Engineer: A tryptophan sits on a helix of our target, the UPF0260 protein G3T16_19990 from Kineobactrum salinum, near a strand lined with charged side chains. We start with a 66-residue minibinder.

The target sequence is: MPEWWEQPLETLTQTQWEALCDGCGRCCLQKLEDEDSGELYFTRVHCRYLDAQACRCTAYTQRTRLVPDCIELRADDTTAMDWLPATCAYRLRARGQPLPSWHPLRTGDAQSVHEAGISVRGRVISDEHVHPDSYDEHIISWVK

The starting binder is: QKRRYFRPVMYLRFETPEGTYVAKVFKGYPRRNERDRREILEIYEKFKDNPGFEKYKEYFERILSQ

Predicted starting complex, target first:
Amino acid sequence: MPEWWEQPLETLTQTQWEALCDGCGRCCLQKLEDEDSGELYFTRVHCRYLDAQACRCTAYTQRTRLVPDCIELRADDTTAMDWLPATCAYRLRARGQPLPSWHPLRTGDAQSVHEAGISVRGRVISDEHVHPDSYDEHIISWVK
Amino acid sequence: QKRRYFRPVMYLRFETPEGTYVAKVFKGYPRRNERDRREILEIYEKFKDNPGFEKYKEYFERILSQ
């Protein structure tokens, strides 16, 4: 029988839904759009409410009020899933793809996402220190 | 030759009587052209009284007042 995280997203309990997050912090990075192609690029500039070491939001329950463009995902937000990083568990599962071998649910270890080099830990700078007009200087290739 | 222009984006997602509204819009100061400011204004005028838009309203109003 398949694991609970292999079930359709709409069947997950709220606790399971929250546990699906790998803790990478990538979705909290500021994003740029190429005006000609519409292609999305991530930057190393993170939301000021992200604890970049813990890779956890410090204002989680208030995040949509404090950061208007922070998306509170639901299981039926399939179009919004395309805006998430390619390794995001929510995006992978919405597309019927397996969780990566380093995912904490598969390893039993919350640190595995960091040890695999996936998380933003130690690789980012707070948006408190970067003007939006300068975000293009901070485009990164390691998040897609 | 490549001339690439980048703009910061914000994502909108809220419920309307016609369904879930989902969009990607310019985030920040619309210094480069009136098109970005007009896009912000059009969305604001269309949805300012919609309950699902309320969480974006203060931000839009701040941008439009600049």

How do they meet?

Analyst: All structures and binding changes here come from calculations on predicted interfaces, not from measurement. The binder's first strand and the preceding loop pair backbone to backbone with target K31, E33 and E35. Binder Y11 lies against that tryptophan, W83. Each round makes swaps in the template, the best binder so far.

Engineer: Suppose R4W+Y11A+K27T+K55I goes in. What happens to binding?

Analyst: It is predicted to weaken, with no reliable pose. In the template, R4 hydrogen-bonds to target Y41, Y11 packs against target K31, L40, I71 and W83, and K27 binds target Q30 and D69. K55 only grazes the target. Any of several losses could be responsible.

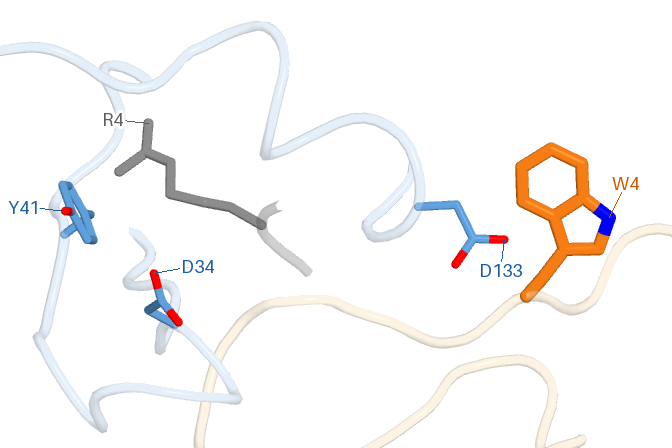
R4W laid onto the earlier pose near target D34, Y41 and D133, with the old side chain gray, the new one orange and target residues blue. Each close-up shows one of several predicted models, with close polar atoms joined by dashes; the discussion ignores those that don't recur across predictions.

Engineer: Does P8I+Y56L help or hurt?

Analyst: It hurts in the prediction, and the pose becomes uncertain. P8, in the first strand, rests on target L32 and Y135, while Y56, in the second helix, covers target P68. Both replacements are hydrophobic, so ring shape may matter at one or both positions.

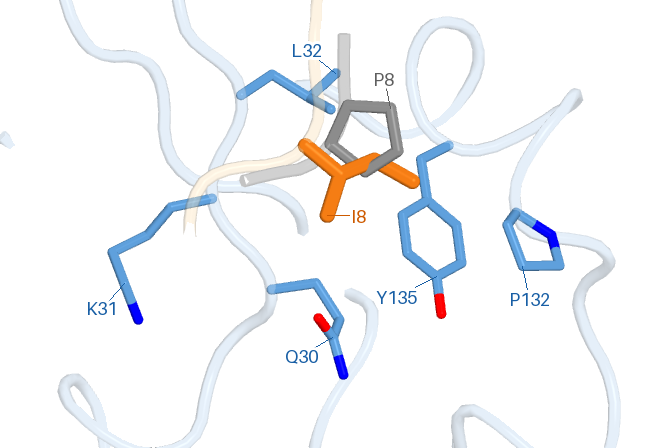
P8I near target L32, P132 and Y135.

Engineer: Is it true that Y11M leaves binding unaffected?

Analyst: No, predicted binding rises, and this becomes the template. Methionine keeps target I71 and W83, gives up K31 and L40, and reaches A80. Binder P8 also gains target P132. A flexible, nonpolar chain probably fits this patch better than a rigid ring bearing a hydroxyl.

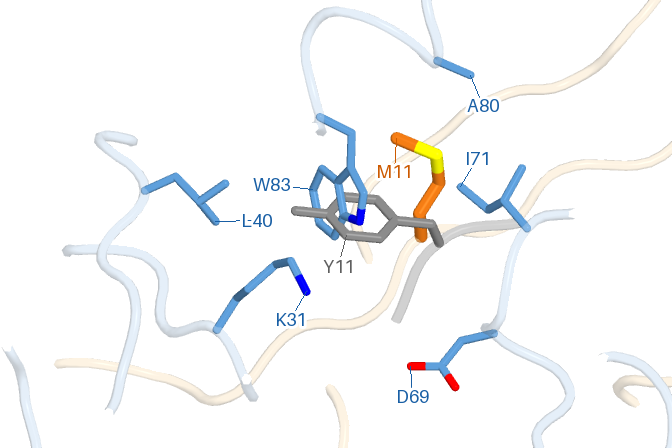
Y11M among target K31, L40, I71, A80 and W83.

Engineer: Is the F6L+M11Y variant a weaker or stronger partner?

Analyst: Weaker, the model suggests. At the start of the first strand, leucine retains target L32, D34 and Y41 but lacks phenylalanine's reach to D136 and I139. The returning tyrosine trades target A80 for K31 and undoes the previous gain, making it a likely suspect.

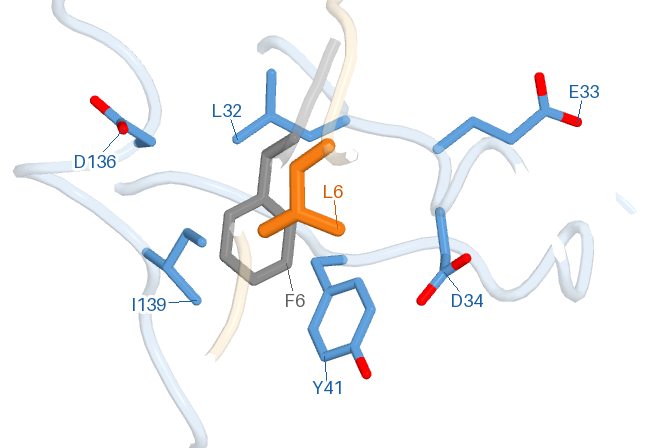
F6L beside target L32, D34, Y41, D136 and I139.

Engineer: Does F6L+P30K leave affinity intact?

Analyst: No, predicted affinity actually increases, and both swaps enter the template. L6 sheds the same contacts as before, so those appear dispensable. In the loop after the second strand, K30 brushes target D133, where proline had no steady contact. Positive charge may suit that acidic neighborhood, but neither swap can take sole credit.

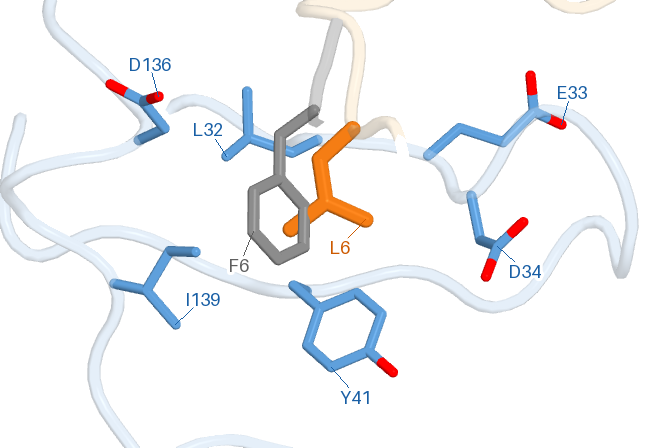
F6L with target L32, D34, Y41, D136 and I139.

Engineer: What happens to affinity with M10S+M11I+A23P+K27R?

Analyst: Predicted affinity falls sharply, with no dependable pose, so the template stays. M10 had packed against target D69, M11 against I71 and W83, and K27 had bonded to Q30 and D69. Proline at 23 also removes a backbone hydrogen-bond donor from the second strand, which could disturb the fold.

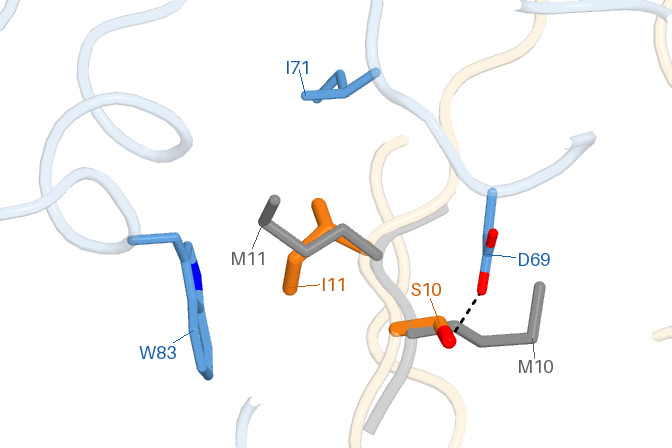
M11I and M10S near target D69, I71 and W83.

Engineer: Suppose we introduce N33S+R35K+D36T. How does binding respond?

Analyst: It would probably weaken. Where the binder's loop enters its first helix, all three new residues hydrogen-bond to target E35, and D36's repulsion of it disappears. However, R35's salt bridges to target E35 and D36 go, as does binder R13's packing on target D77. The new bonds apparently fail to compensate.

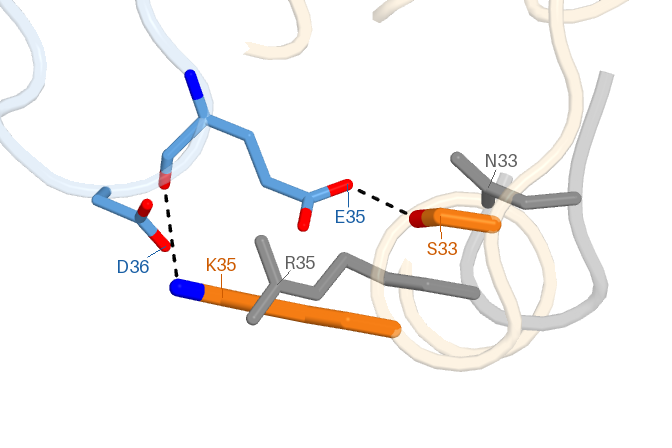
R35K and N33S beside target E35 and D36.

Engineer: Does K2P+A23G help or hurt?

Analyst: Neither, by the calculation, so the template stands. Position 2, near the chain's start, has no steady target contact either way, and position 23 only skims target W83. Binder K24 loses a hydrogen bond to the backbone of target G38, at no evident cost.

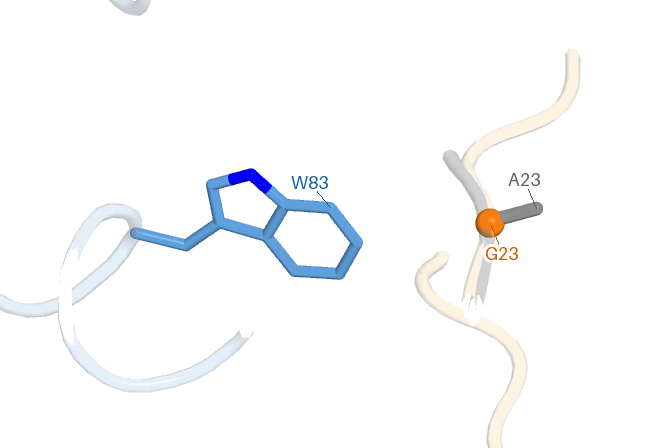
A23G near target W83.

Engineer: Is it true that R35K alone leaves binding unaffected?

Analyst: Yes, predicted binding is essentially unaffected, and the swap is not kept. Lysine loses arginine's salt bridges to target E35 and D36. Exposed ion pairs often contribute little because water competes for them, so their loss alone hardly explains the decline with N33S+R35K+D36T.

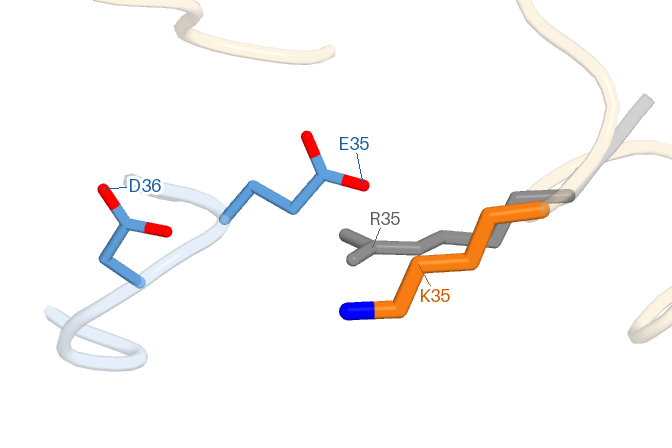
R35K near target E35 and D36.

Engineer: Is L6I+R7Q+R13Q+N33D a weaker or stronger partner?

Analyst: Much weaker, it appears from the model, with no trustworthy pose. The glutamines cannot keep R7's salt bridge to target E33 or R13's to target D77, and D33 puts an acid near target E35. That charge shift plausibly suits an acidic surface badly, though isoleucine could also disturb L6's packing.

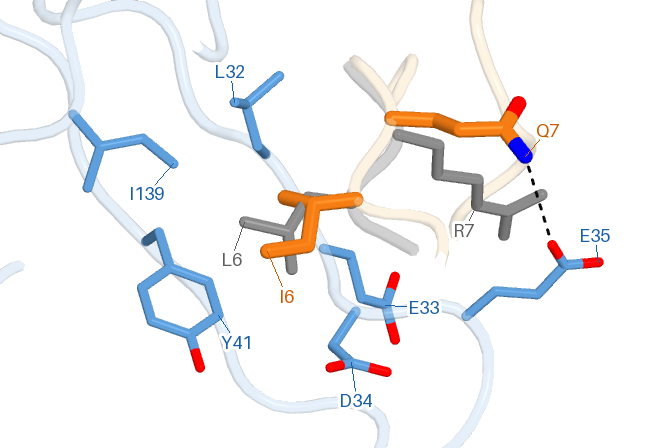
L6I and R7Q near target L32, E33, D34, E35 and Y41.

Engineer: Does A23G+Y29F+D36T leave affinity intact?

Analyst: No, computed affinity drops. T36 removes the like-charge encounter with target E35, but loop residue F29 loses tyrosine's packing on target H131, and G23 loses its light touch on W83. These small changes do not identify a cause.

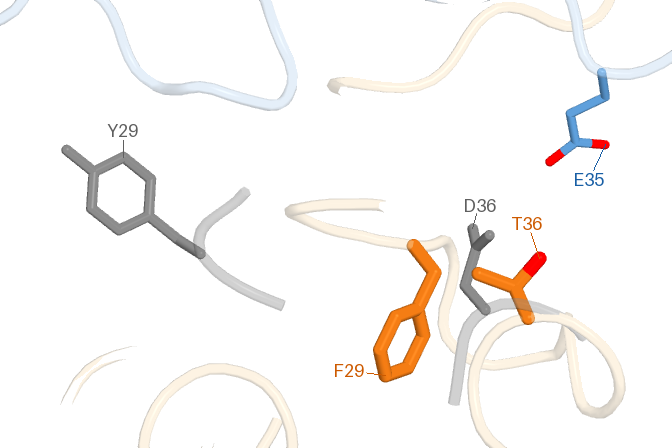
Y29F and D36T with target E35, the old binder laid onto the new pose.

Engineer: What happens to affinity when V25T is introduced?

Analyst: It is predicted to fall steeply, and no convincing pose emerges. V25, in the second strand, has no steady target contact, so the interface offers no explanation. A hydroxyl might unsettle the binder's own packing in this template, but that is a guess.

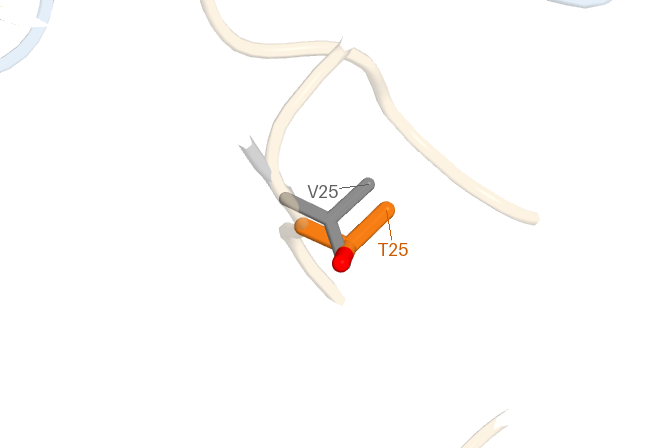
V25T, with no target residue close enough to be drawn.

Engineer: Suppose the swaps are K2P+Y29F+R32K+F60V. What follows?

Analyst: Binding would likely weaken greatly, and the pose is unresolved. Y29 had rested on target H131, and R32, in the same loop, had formed a salt bridge with target D133. F60 has no steady target contact, but shrinking it might loosen the second helix's packing.

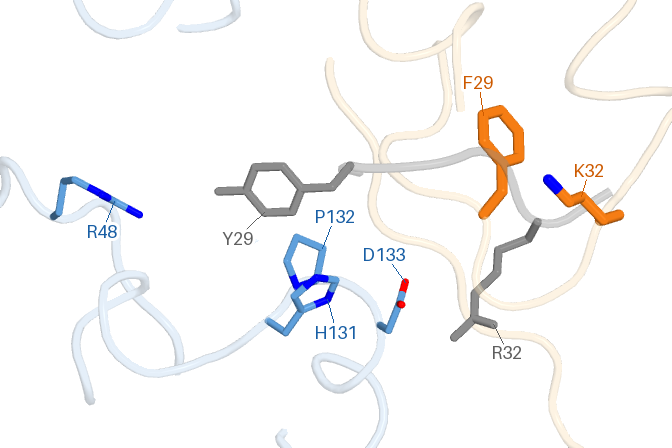
Y29F and R32K laid onto the earlier pose near target H131, P132 and D133.

Engineer: Does A23G alone help or hurt?

Analyst: Neither, in the prediction, and it is set aside. Glycine skims target W83 as alanine does, and binder K24 again loses its bond to target G38. Neither that bond nor the methyl group seems important.

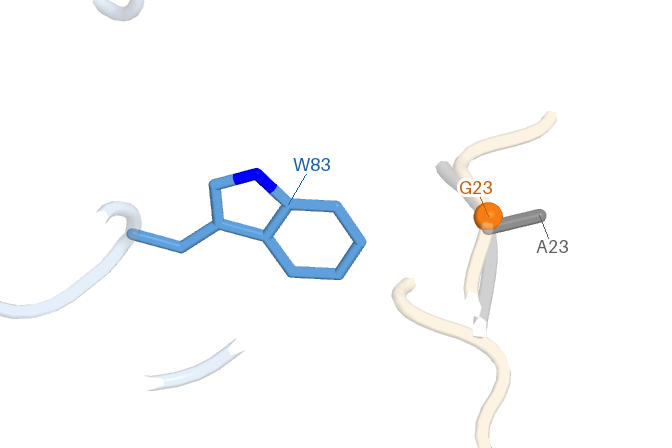
A23G beside target W83.

Engineer: Is it true that K27L leaves binding unaffected?

Analyst: No, predicted binding drops heavily, leaving no credible pose. Just past the second strand, lysine hydrogen-bonds to target Q30 and forms a salt bridge with D69. Leucine can do neither. Since this swap stands alone, it points to that lysine as an anchor.

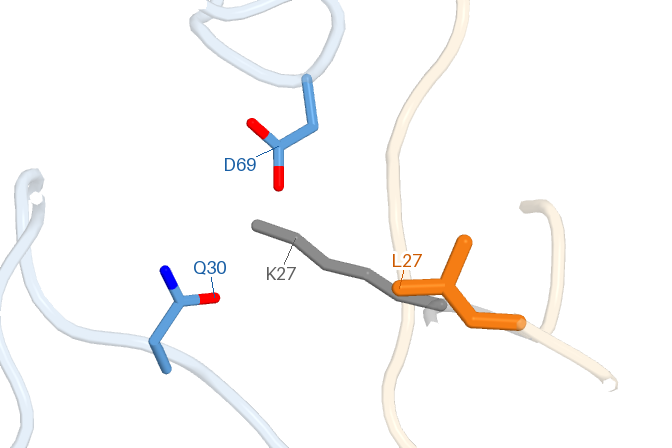
K27L near target Q30 and D69.

Engineer: Is R4L+R13Y+K24Q+N33K a weaker or stronger partner?

Analyst: Weaker, as modelled. L4 loses arginine's hold on target D34 and Y41. Y13 and Q24 replace salt bridges to target D77 and E33 with hydrogen bonds. K33 gains a salt bridge to target E35, and Y13 reaches target A80, but the losses seem to outweigh those gains.

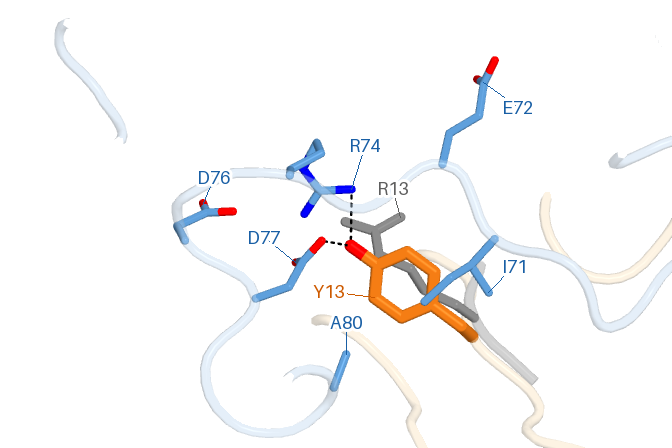
R13Y among target I71, R74, D77 and A80.

Engineer: Does M11Y+P17D+K27L leave affinity intact?

Analyst: No, expected affinity drops a long way. Y11 keeps target W83 but loses I71, L27 abandons target Q30 and D69, and loop position 17 stays out of contact. Binder V9's backbone bond to target K31 also goes, suggesting frayed strand pairing. The result fits the earlier comparisons at 11 and 27.

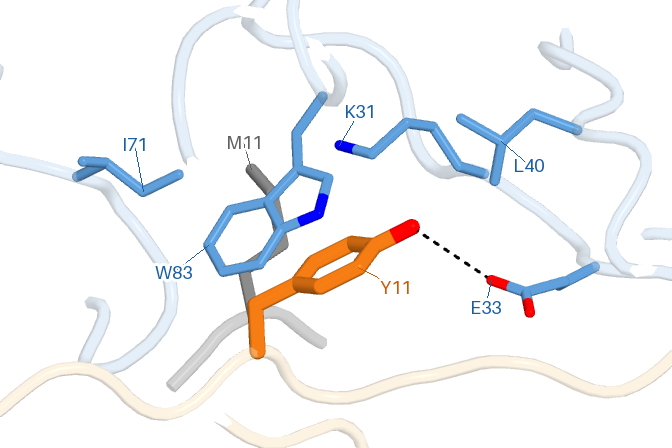
M11Y near target K31, L40, I71 and W83.

Engineer: What happens to affinity with V25T+N33S+D36T?

Analyst: Predicted affinity rises, and all three join the template. S33 hydrogen-bonds to target E35, which asparagine only grazed, and T36 removes the nearby negative charge. Binder V9 gains target L32, and binder F26 gains target E33. T25 still has no steady contact. Yet V25T fared badly alone, and the other two lost alongside R35K. The contacts do not explain this reversal, so the benefit belongs to the combination.

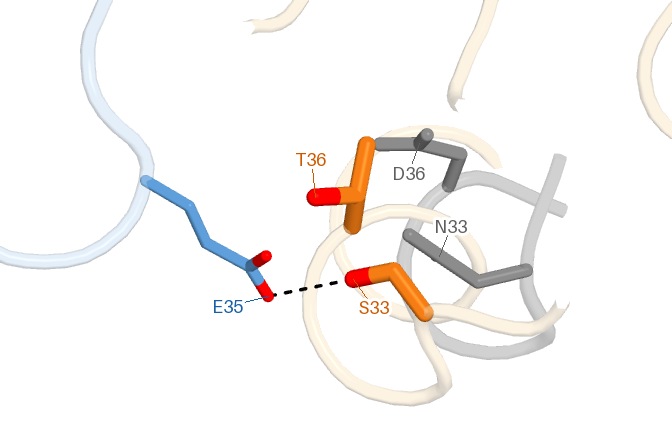
N33S and D36T beside target E35.

Engineer: Suppose A23G+Y29F+K30A+R35K is introduced. What happens to binding?

Analyst: It would likely improve, and the set is kept. A30 surrenders lysine's bonds to target D133 and D136, while K35 keeps the contacts with target E35 but loses the salt bridge to target D36. G23 still grazes target W83, and position 29 is out of contact before and after. Meanwhile, binder P8 packs on target P132, V9 on E33, and M11's backbone bonds to D69. A better-seated first strand may explain the gain, though no swap is isolated.

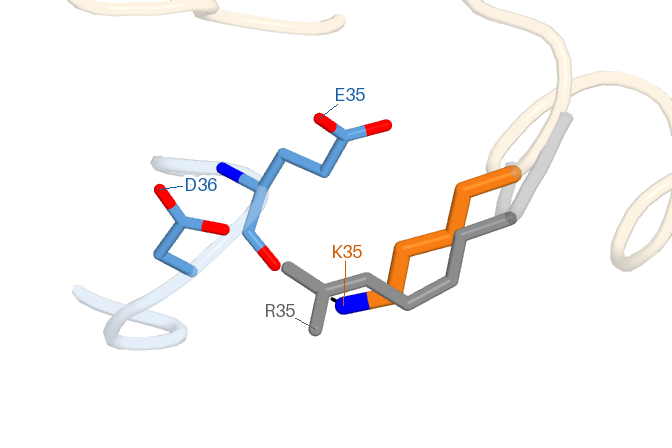
R35K next to target E35 and D36.

Engineer: Which design comes out best overall?

Analyst: That one, which is predicted to bind far better than the start, with a confidently modelled interface. It carries F6L+Y11M+A23G+V25T+Y29F+P30A+N33S+R35K+D36T.

Its sequence is: QKRRYLRPVMMLRFETPEGTYVGKTFKGFARRSEKTRREILEIYEKFKDNPGFEKYKEYFERILSQ

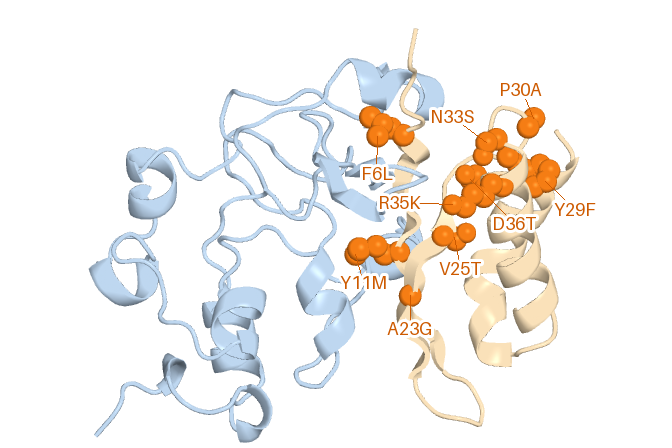
The whole final complex, with the target pale blue, the binder pale orange and side chains that differ from the start as orange spheres.

Engineer: So what does this target want from a binder?

Analyst: The predictions favor a strand whose backbone pairs with target K31, E33 and E35 through binder V9, R7 and Y5. Along it, they favor compact nonpolar side chains: L6 against target L32 and Y41, and P8 against L32, P132 and Y135. Methionine suits position 11 better than tyrosine, covering target I71 and W83 with V22 alongside. Y56 rests on target P68.

Around that packing, they favor positive charges facing the target's acids. The clearest case is K27, which meets target Q30 and D69; every variant replacing it fares worse, including one with arginine. Binder R4 pairs with target D34, R7 and K24 with E33, R13 with D77, and R32 with D133, although these are only ever changed in groups. Near target E35, small hydroxyl side chains at 33 and 36 are favored in some combinations, and positions 23 and 35 tolerate modest changes.

The predictions argue against a hydrophobic residue at 27, tyrosine at 11, and removing several basic residues together. They also warn against assuming that a residue away from the interface is free to change, or that a swap behaves the same in different company.